The starting design was a nanobody (VHH) directed at a cation efflux protein cytoplasmic domain-containing protein from Bacillota. All structures and binding outcomes described here are predictions, with no experimental measurements behind them.

Target sequence, possibly a single domain of the protein: MDPIITDDEEVNRLKKMTEEIVTNIDQRFTIHDFRIVKGETHTNLIFDVVVPAELDVPATKLIHRIEKAIKAEDPNYYPVITVDKNYVSTCINETI

Starting nanobody: QVQLVESGGGLVQAGGSLRLSCAASRRELRIFDMAWFRQAPGKEREFVAKIKLFLGGTTYGDSVKGRFTISRDNAEYLVYLQMDSLKPEDTAVYYCAAANLPNDGIEEEDFDYWGQGTQVTVSS

Residues are numbered sequentially along each chain, not by an antibody scheme. The nanobody set all three CDR loops against a helical face of the target. In CDR1, F32 lay against target E20 and I21, and R30 formed a salt bridge with E20. In CDR2, F54 rested on target R13 and M17, and L55 on E73. In CDR3, L101 and P102 covered a hydrophobic patch including target I21, I25, A69 and A72. Each step below was made on the best design so far, called the parent, and compared with it.

## Step 1: L29G

Replacing L29 in CDR1 with glycine left predicted binding about the same. The leucine had leaned on target N24, which glycine only grazed. Elsewhere, binder L55 gained a backbone hydrogen bond to target E73, and binder R30 no longer sat near the like charge of target K16. These shifts may have offset one another. The parent was kept.

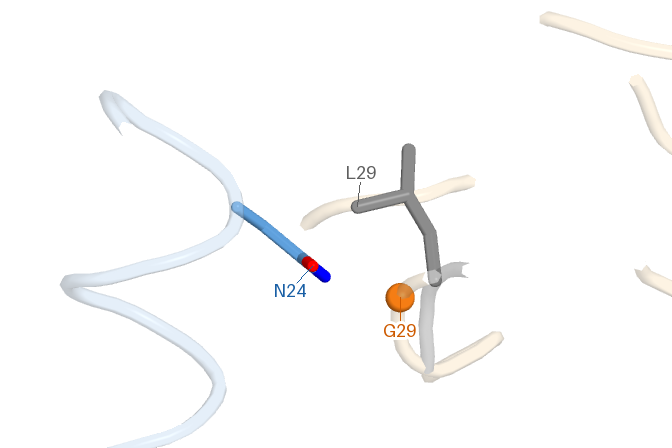
L29G beside target N24, with the old side chain in gray, the new residue in orange and the target in blue. Only one of the repeated predictions is pictured each time, with dashes for its possible hydrogen bonds; the description keeps to bonds found in a majority of the models.

## Step 2: R30H and P102M

R30H with P102M was predicted to weaken binding greatly, and the variant could not be placed reliably on the target. Histidine, shorter and mostly neutral, would hardly preserve the salt bridge to target E20. Methionine put a long, flexible chain where a compact ring had met target I21, A69, A72 and E73. Either replacement could have been responsible.

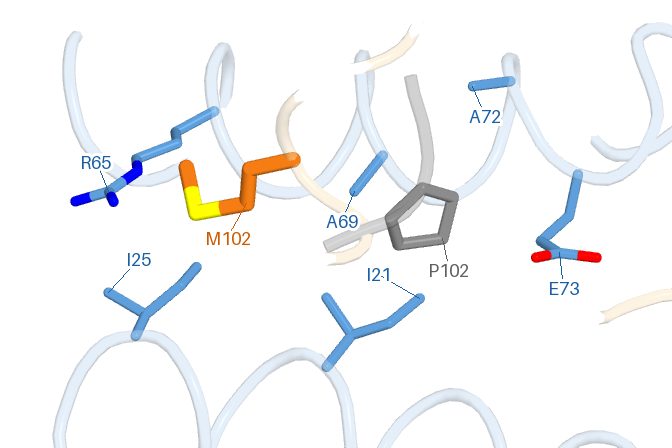
P102M laid onto the earlier design's pose, among target I21, A69, A72 and E73.

## Step 3: L101D and D104T

The CDR3 pair L101D and D104T came out far behind in the prediction, with no dependable pose. L101 had covered target I21 and I25, while D104 had rested on target A72. Burying a carboxylate against isoleucines is costly, which makes L101D the likelier cause, although it was not tested alone.

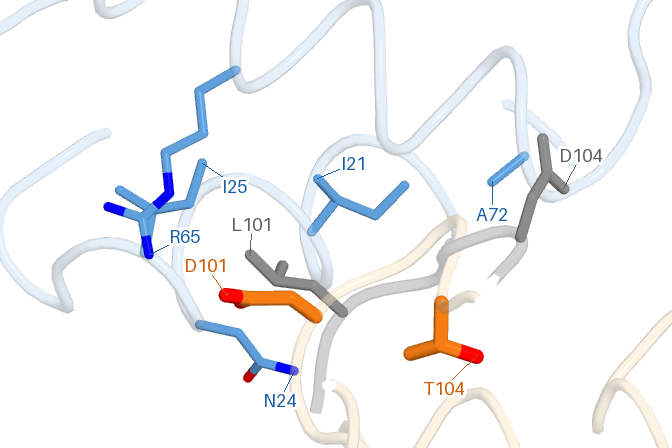
L101D and D104T laid onto the earlier design's pose, near target I21, I25, R65 and A72.

## Step 4: F32I

F32I gave a large predicted loss. The phenylalanine had lain against target E20 and I21, and without it the binder's position became uncertain. Isoleucine is also hydrophobic, but its short, branched shape probably could not supply the reach and flat face of the ring.

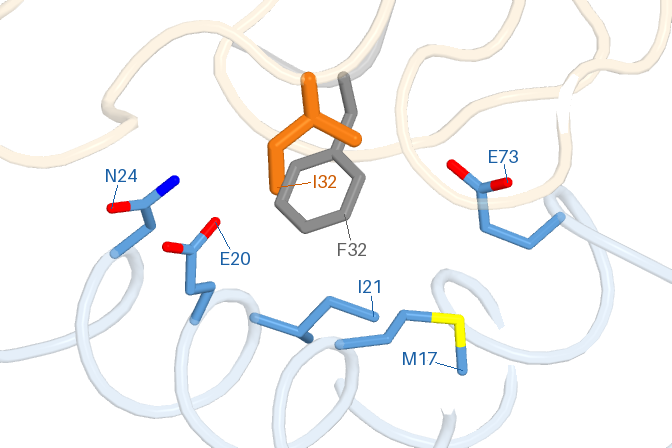
F32I with target M17, E20, I21, N24 and E73.

## Step 5: F32Y and N100S

The variant carrying F32Y and N100S was expected to be a much weaker binder, and no trustworthy complex emerged. Tyrosine added a hydroxyl to the ring beside target E20 and I21, while serine shortened a CDR3 residue that had made a backbone hydrogen bond to target N24. This step could not separate their effects.

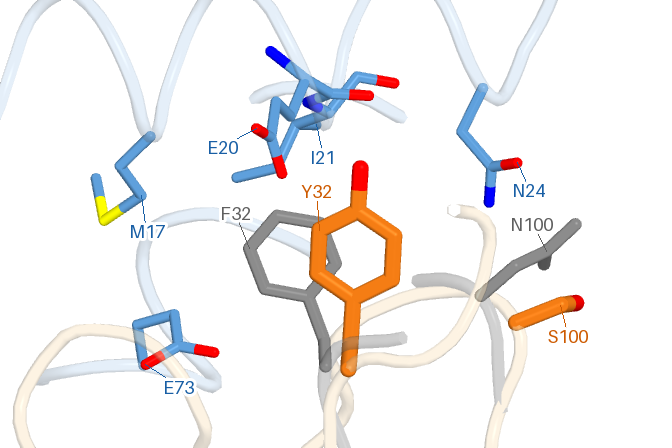
F32Y and N100S near target E20, I21 and N24.

## Step 6: N100I

N100I was predicted to strengthen binding, and this variant became the parent. Asparagine and isoleucine both made the backbone hydrogen bond to target N24, so the contacts did not explain the gain. A beta-branched residue may have steadied CDR3 just ahead of L101 and P102.

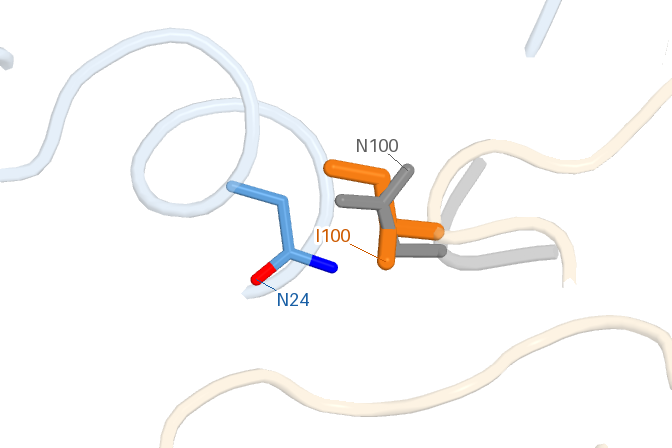
N100I next to target N24.

## Step 7: F54W

F54W in CDR2 came out behind in the prediction. Phenylalanine had touched target R13 and M17; tryptophan kept M17 but exchanged R13 for K16 and E73. The larger ring apparently fitted this site less well, despite reaching new neighbors.

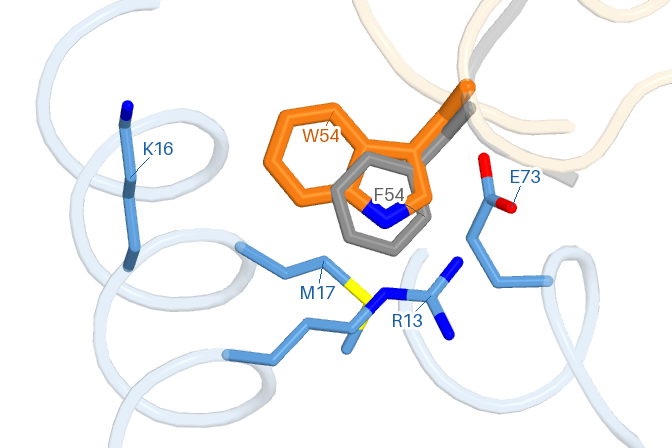
F54W among target R13, K16, M17 and E73.

## Step 8: F32I and K52R

Combining F32I with K52R was far inferior by the score and left the binding mode unresolved. In the parent, F32 had met target E20 and I21, and K52 had donated a hydrogen bond to the backbone of target A72. F32I had been enough for a similar loss in step 4, so all that could be said of arginine was that it offered no rescue.

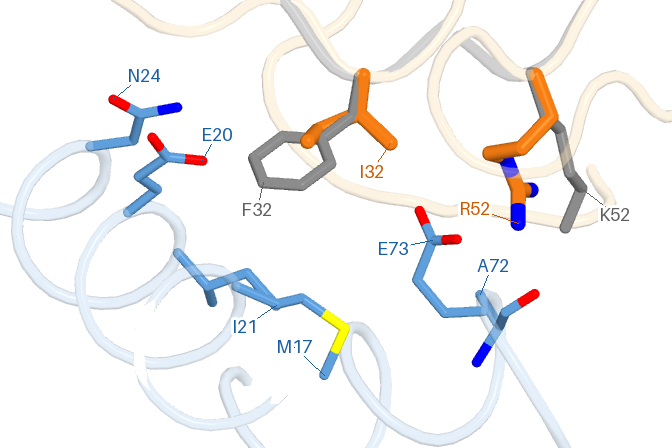
F32I and K52R laid onto the earlier design's pose, with target E20, I21, A72 and E73.

## Step 9: F32Y

F32Y alone was predicted to weaken binding sharply. Where phenylalanine had sat against target E20 and I21, tyrosine gave no settled arrangement. The only difference was a hydroxyl, which may have crowded the ring's tip or been buried without a partner. This replacement could also have accounted for step 5.

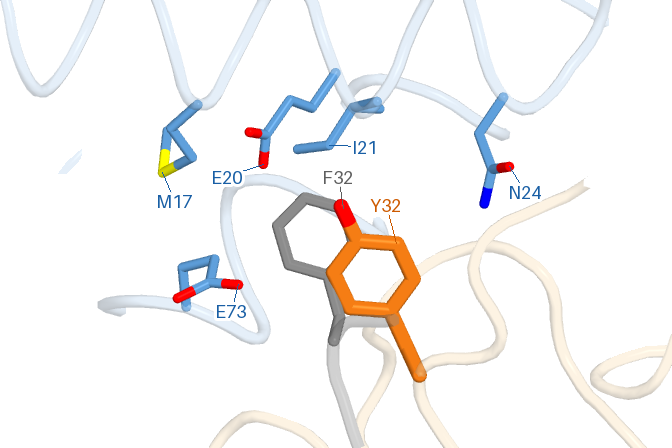
F32Y with target M17, E20, I21, N24 and E73.

## Step 10: I100R

I100R produced a large predicted loss. Arginine retained the backbone hydrogen bond to target N24 and added a bond to that residue's main chain, but it brought a positive charge close to target R65. Binder L29 also lost its contact with target N24. Repulsion from R65 plausibly outweighed the added hydrogen bond.

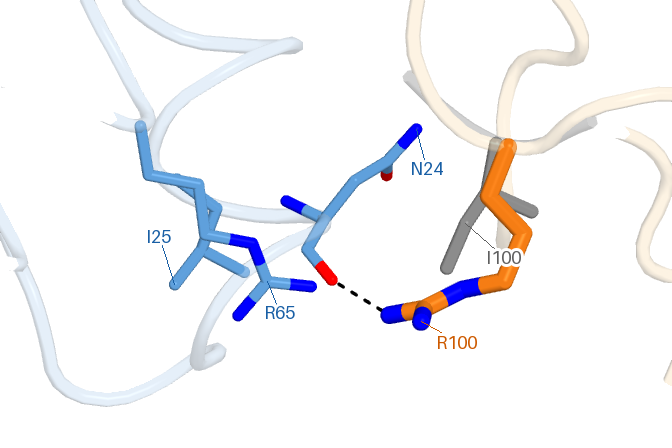
I100R near target N24, I25 and R65.

## Step 11: F32Y and L101A

Together, F32Y and L101A fell far behind the parent in the prediction, and no credible pose was found. Alanine would be too short to span target I21, I25 and R65 as L101 had in this parent. However, F32Y, beside target E20 and I21, had caused a large loss by itself, so the cost of L101A remained unknown.

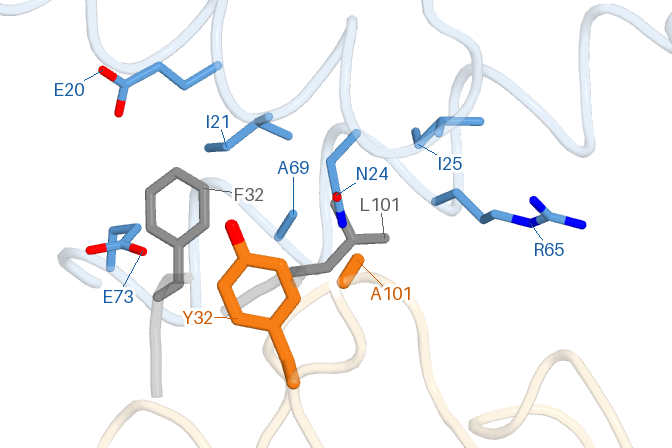
L101A and F32Y facing target E20, I21, I25 and R65.

## Step 12: P102V

With P102V, the nanobody was expected to be a far weaker binder. Proline had nestled against target I21, A69 and E73, whereas the valine variant could not be positioned with confidence. Valine is nonpolar and similar in size, which suggests that proline's ring shape or its restraint on the loop mattered. The loss with P102M in step 2 was consistent with this.

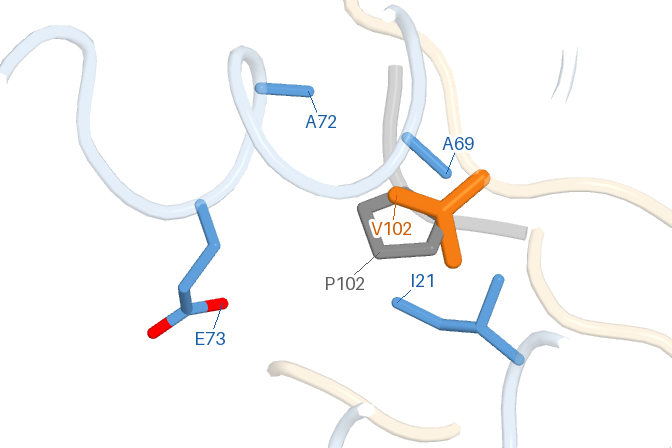
P102V among target I21, A69, A72 and E73.

## Step 13: L55D

L55D was inferior to the parent by the score. Leucine had lain along target E73, and aspartate replaced that contact with a negative charge near the glutamate. Lost packing and repulsion probably both contributed.

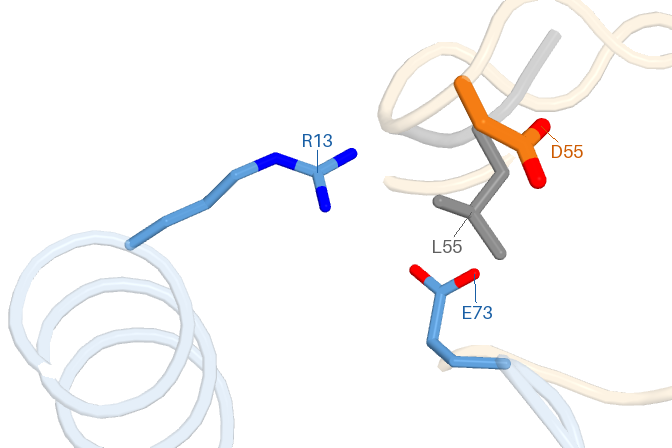
L55D with target R13 and E73.

## Step 14: F32M

F32M was predicted to weaken binding severely, leaving no reliable placement. Methionine is hydrophobic and long, but its flexible chain seemingly could not stand in for a rigid ring against target E20 and I21. As with isoleucine, nonpolar character alone appeared insufficient.

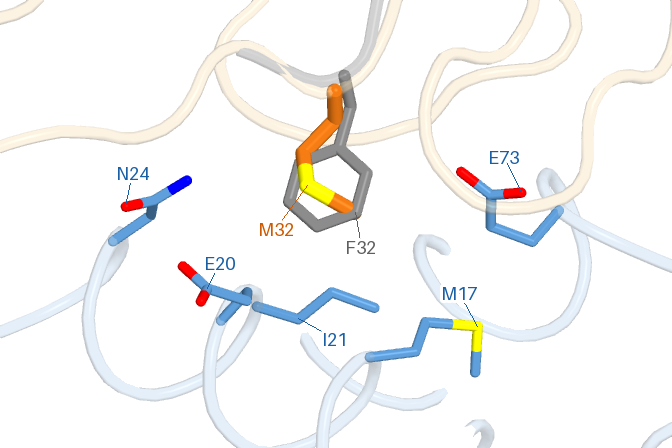
F32M with target M17, E20, I21, N24 and E73.

## Step 15: L55P and D104P

L55P with D104P brought a large predicted loss. The nanobody adopted a different pose, in which neither proline kept a consistent hold on the target; previously L55 had touched target E73, and D104 target A72. Proline restricts the backbone and removes its amide hydrogen, so either replacement could have reshaped its loop.

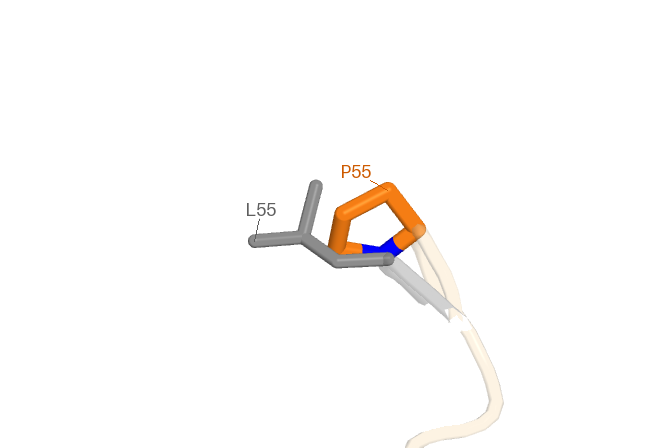
L55P with the old binder laid onto the new pose, where no target residue is close enough to be drawn.

## Step 16: L29G

L29G, now made on the parent carrying N100I, came out ahead in the prediction and was carried forward. As in step 1, leucine's contact with target N24 dwindled to a light touch, which did not explain a gain. Glycine may have let CDR1 relax. The differing outcomes suggest that its effect depended on the rest of the binder.

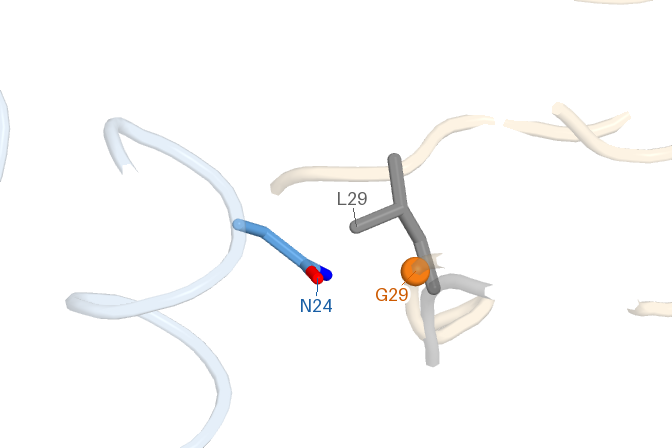
L29G next to target N24.

## Step 17: F32W and F54W

The double replacement F32W and F54W was expected to give a weaker binder. W32 kept the contacts with target E20 and I21 and extended to M17 and E73. W54 held target K16 and M17 but again exchanged R13 for E73. Since F54W had lost on its own in step 7, the effect of F32W was unclear. Tryptophan was nevertheless the only substitute at position 32 that retained a defined pose.

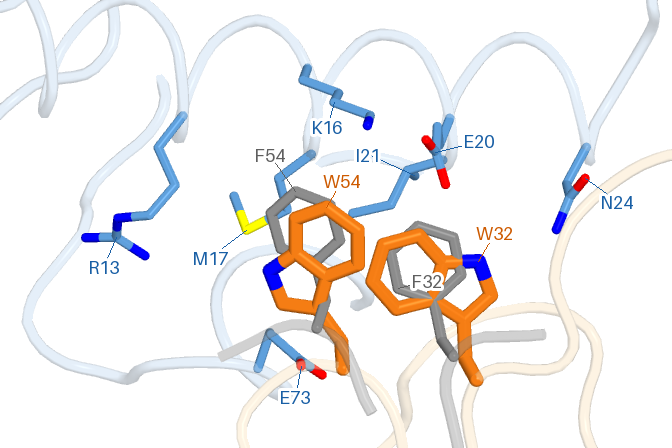
F32W and F54W among target R13, K16, M17, E20, I21 and E73.

## Step 18: N103T and I106V

N103T with I106V, both in CDR3, gave a predicted gain, and both were kept. Position 103 only brushed target A72 before and after, and position 106 made no lasting contact with the target. Elsewhere, binder K52 gained packing against target E73. An indirect adjustment of the loops is plausible, but neither replacement could be credited individually.

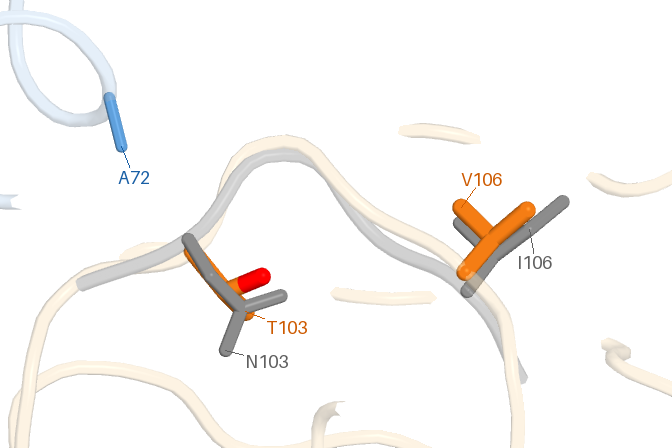
N103T and I106V with target A72.

## The final design

The best design came from step 18 and carried L29G, N100I, N103T and I106V. It was predicted to bind far better than the start, with a confidently modelled interface.

Final sequence: QVQLVESGGGLVQAGGSLRLSCAASRREGRIFDMAWFRQAPGKEREFVAKIKLFLGGTTYGDSVKGRFTISRDNAEYLVYLQMDSLKPEDTAVYYCAAAILPTDGVEEEDFDYWGQGTQVTVSS

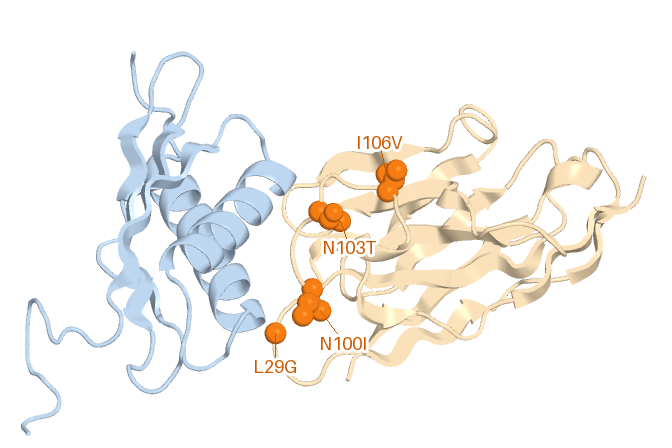
The whole final complex, with the target in pale blue, the binder in pale orange and the side chains that differ from the start as orange spheres.

## What the target wants

The predictions favored a closely fitted nonpolar core around target I21, made of binder F32, L101 and P102. The evidence was clearest for phenylalanine at 32 and proline at 102; leucine at 101 suited target I21 and I25 but was only changed in pairs. In CDR2, they preferred phenylalanine to tryptophan at 54, against target R13 and M17, and leucine to aspartate at 55, against target E73.

Polar contacts surrounded this core in the final model: binder R30 with target E20, binder R26, R30 and I100 with target N24, binder E28 with target Q27, and binder K52 with the backbone of target A72. Their individual worth was not isolated. The predicted gains came from the margins, with isoleucine at 100, then glycine at 29, then T103 and V106 together.

The predictions argued against isoleucine, methionine or tyrosine at 32, valine at 102, paired prolines at 55 and 104, and new like charges beside target R65 or E73. They favored keeping the core intact and adjusting the loop residues around it.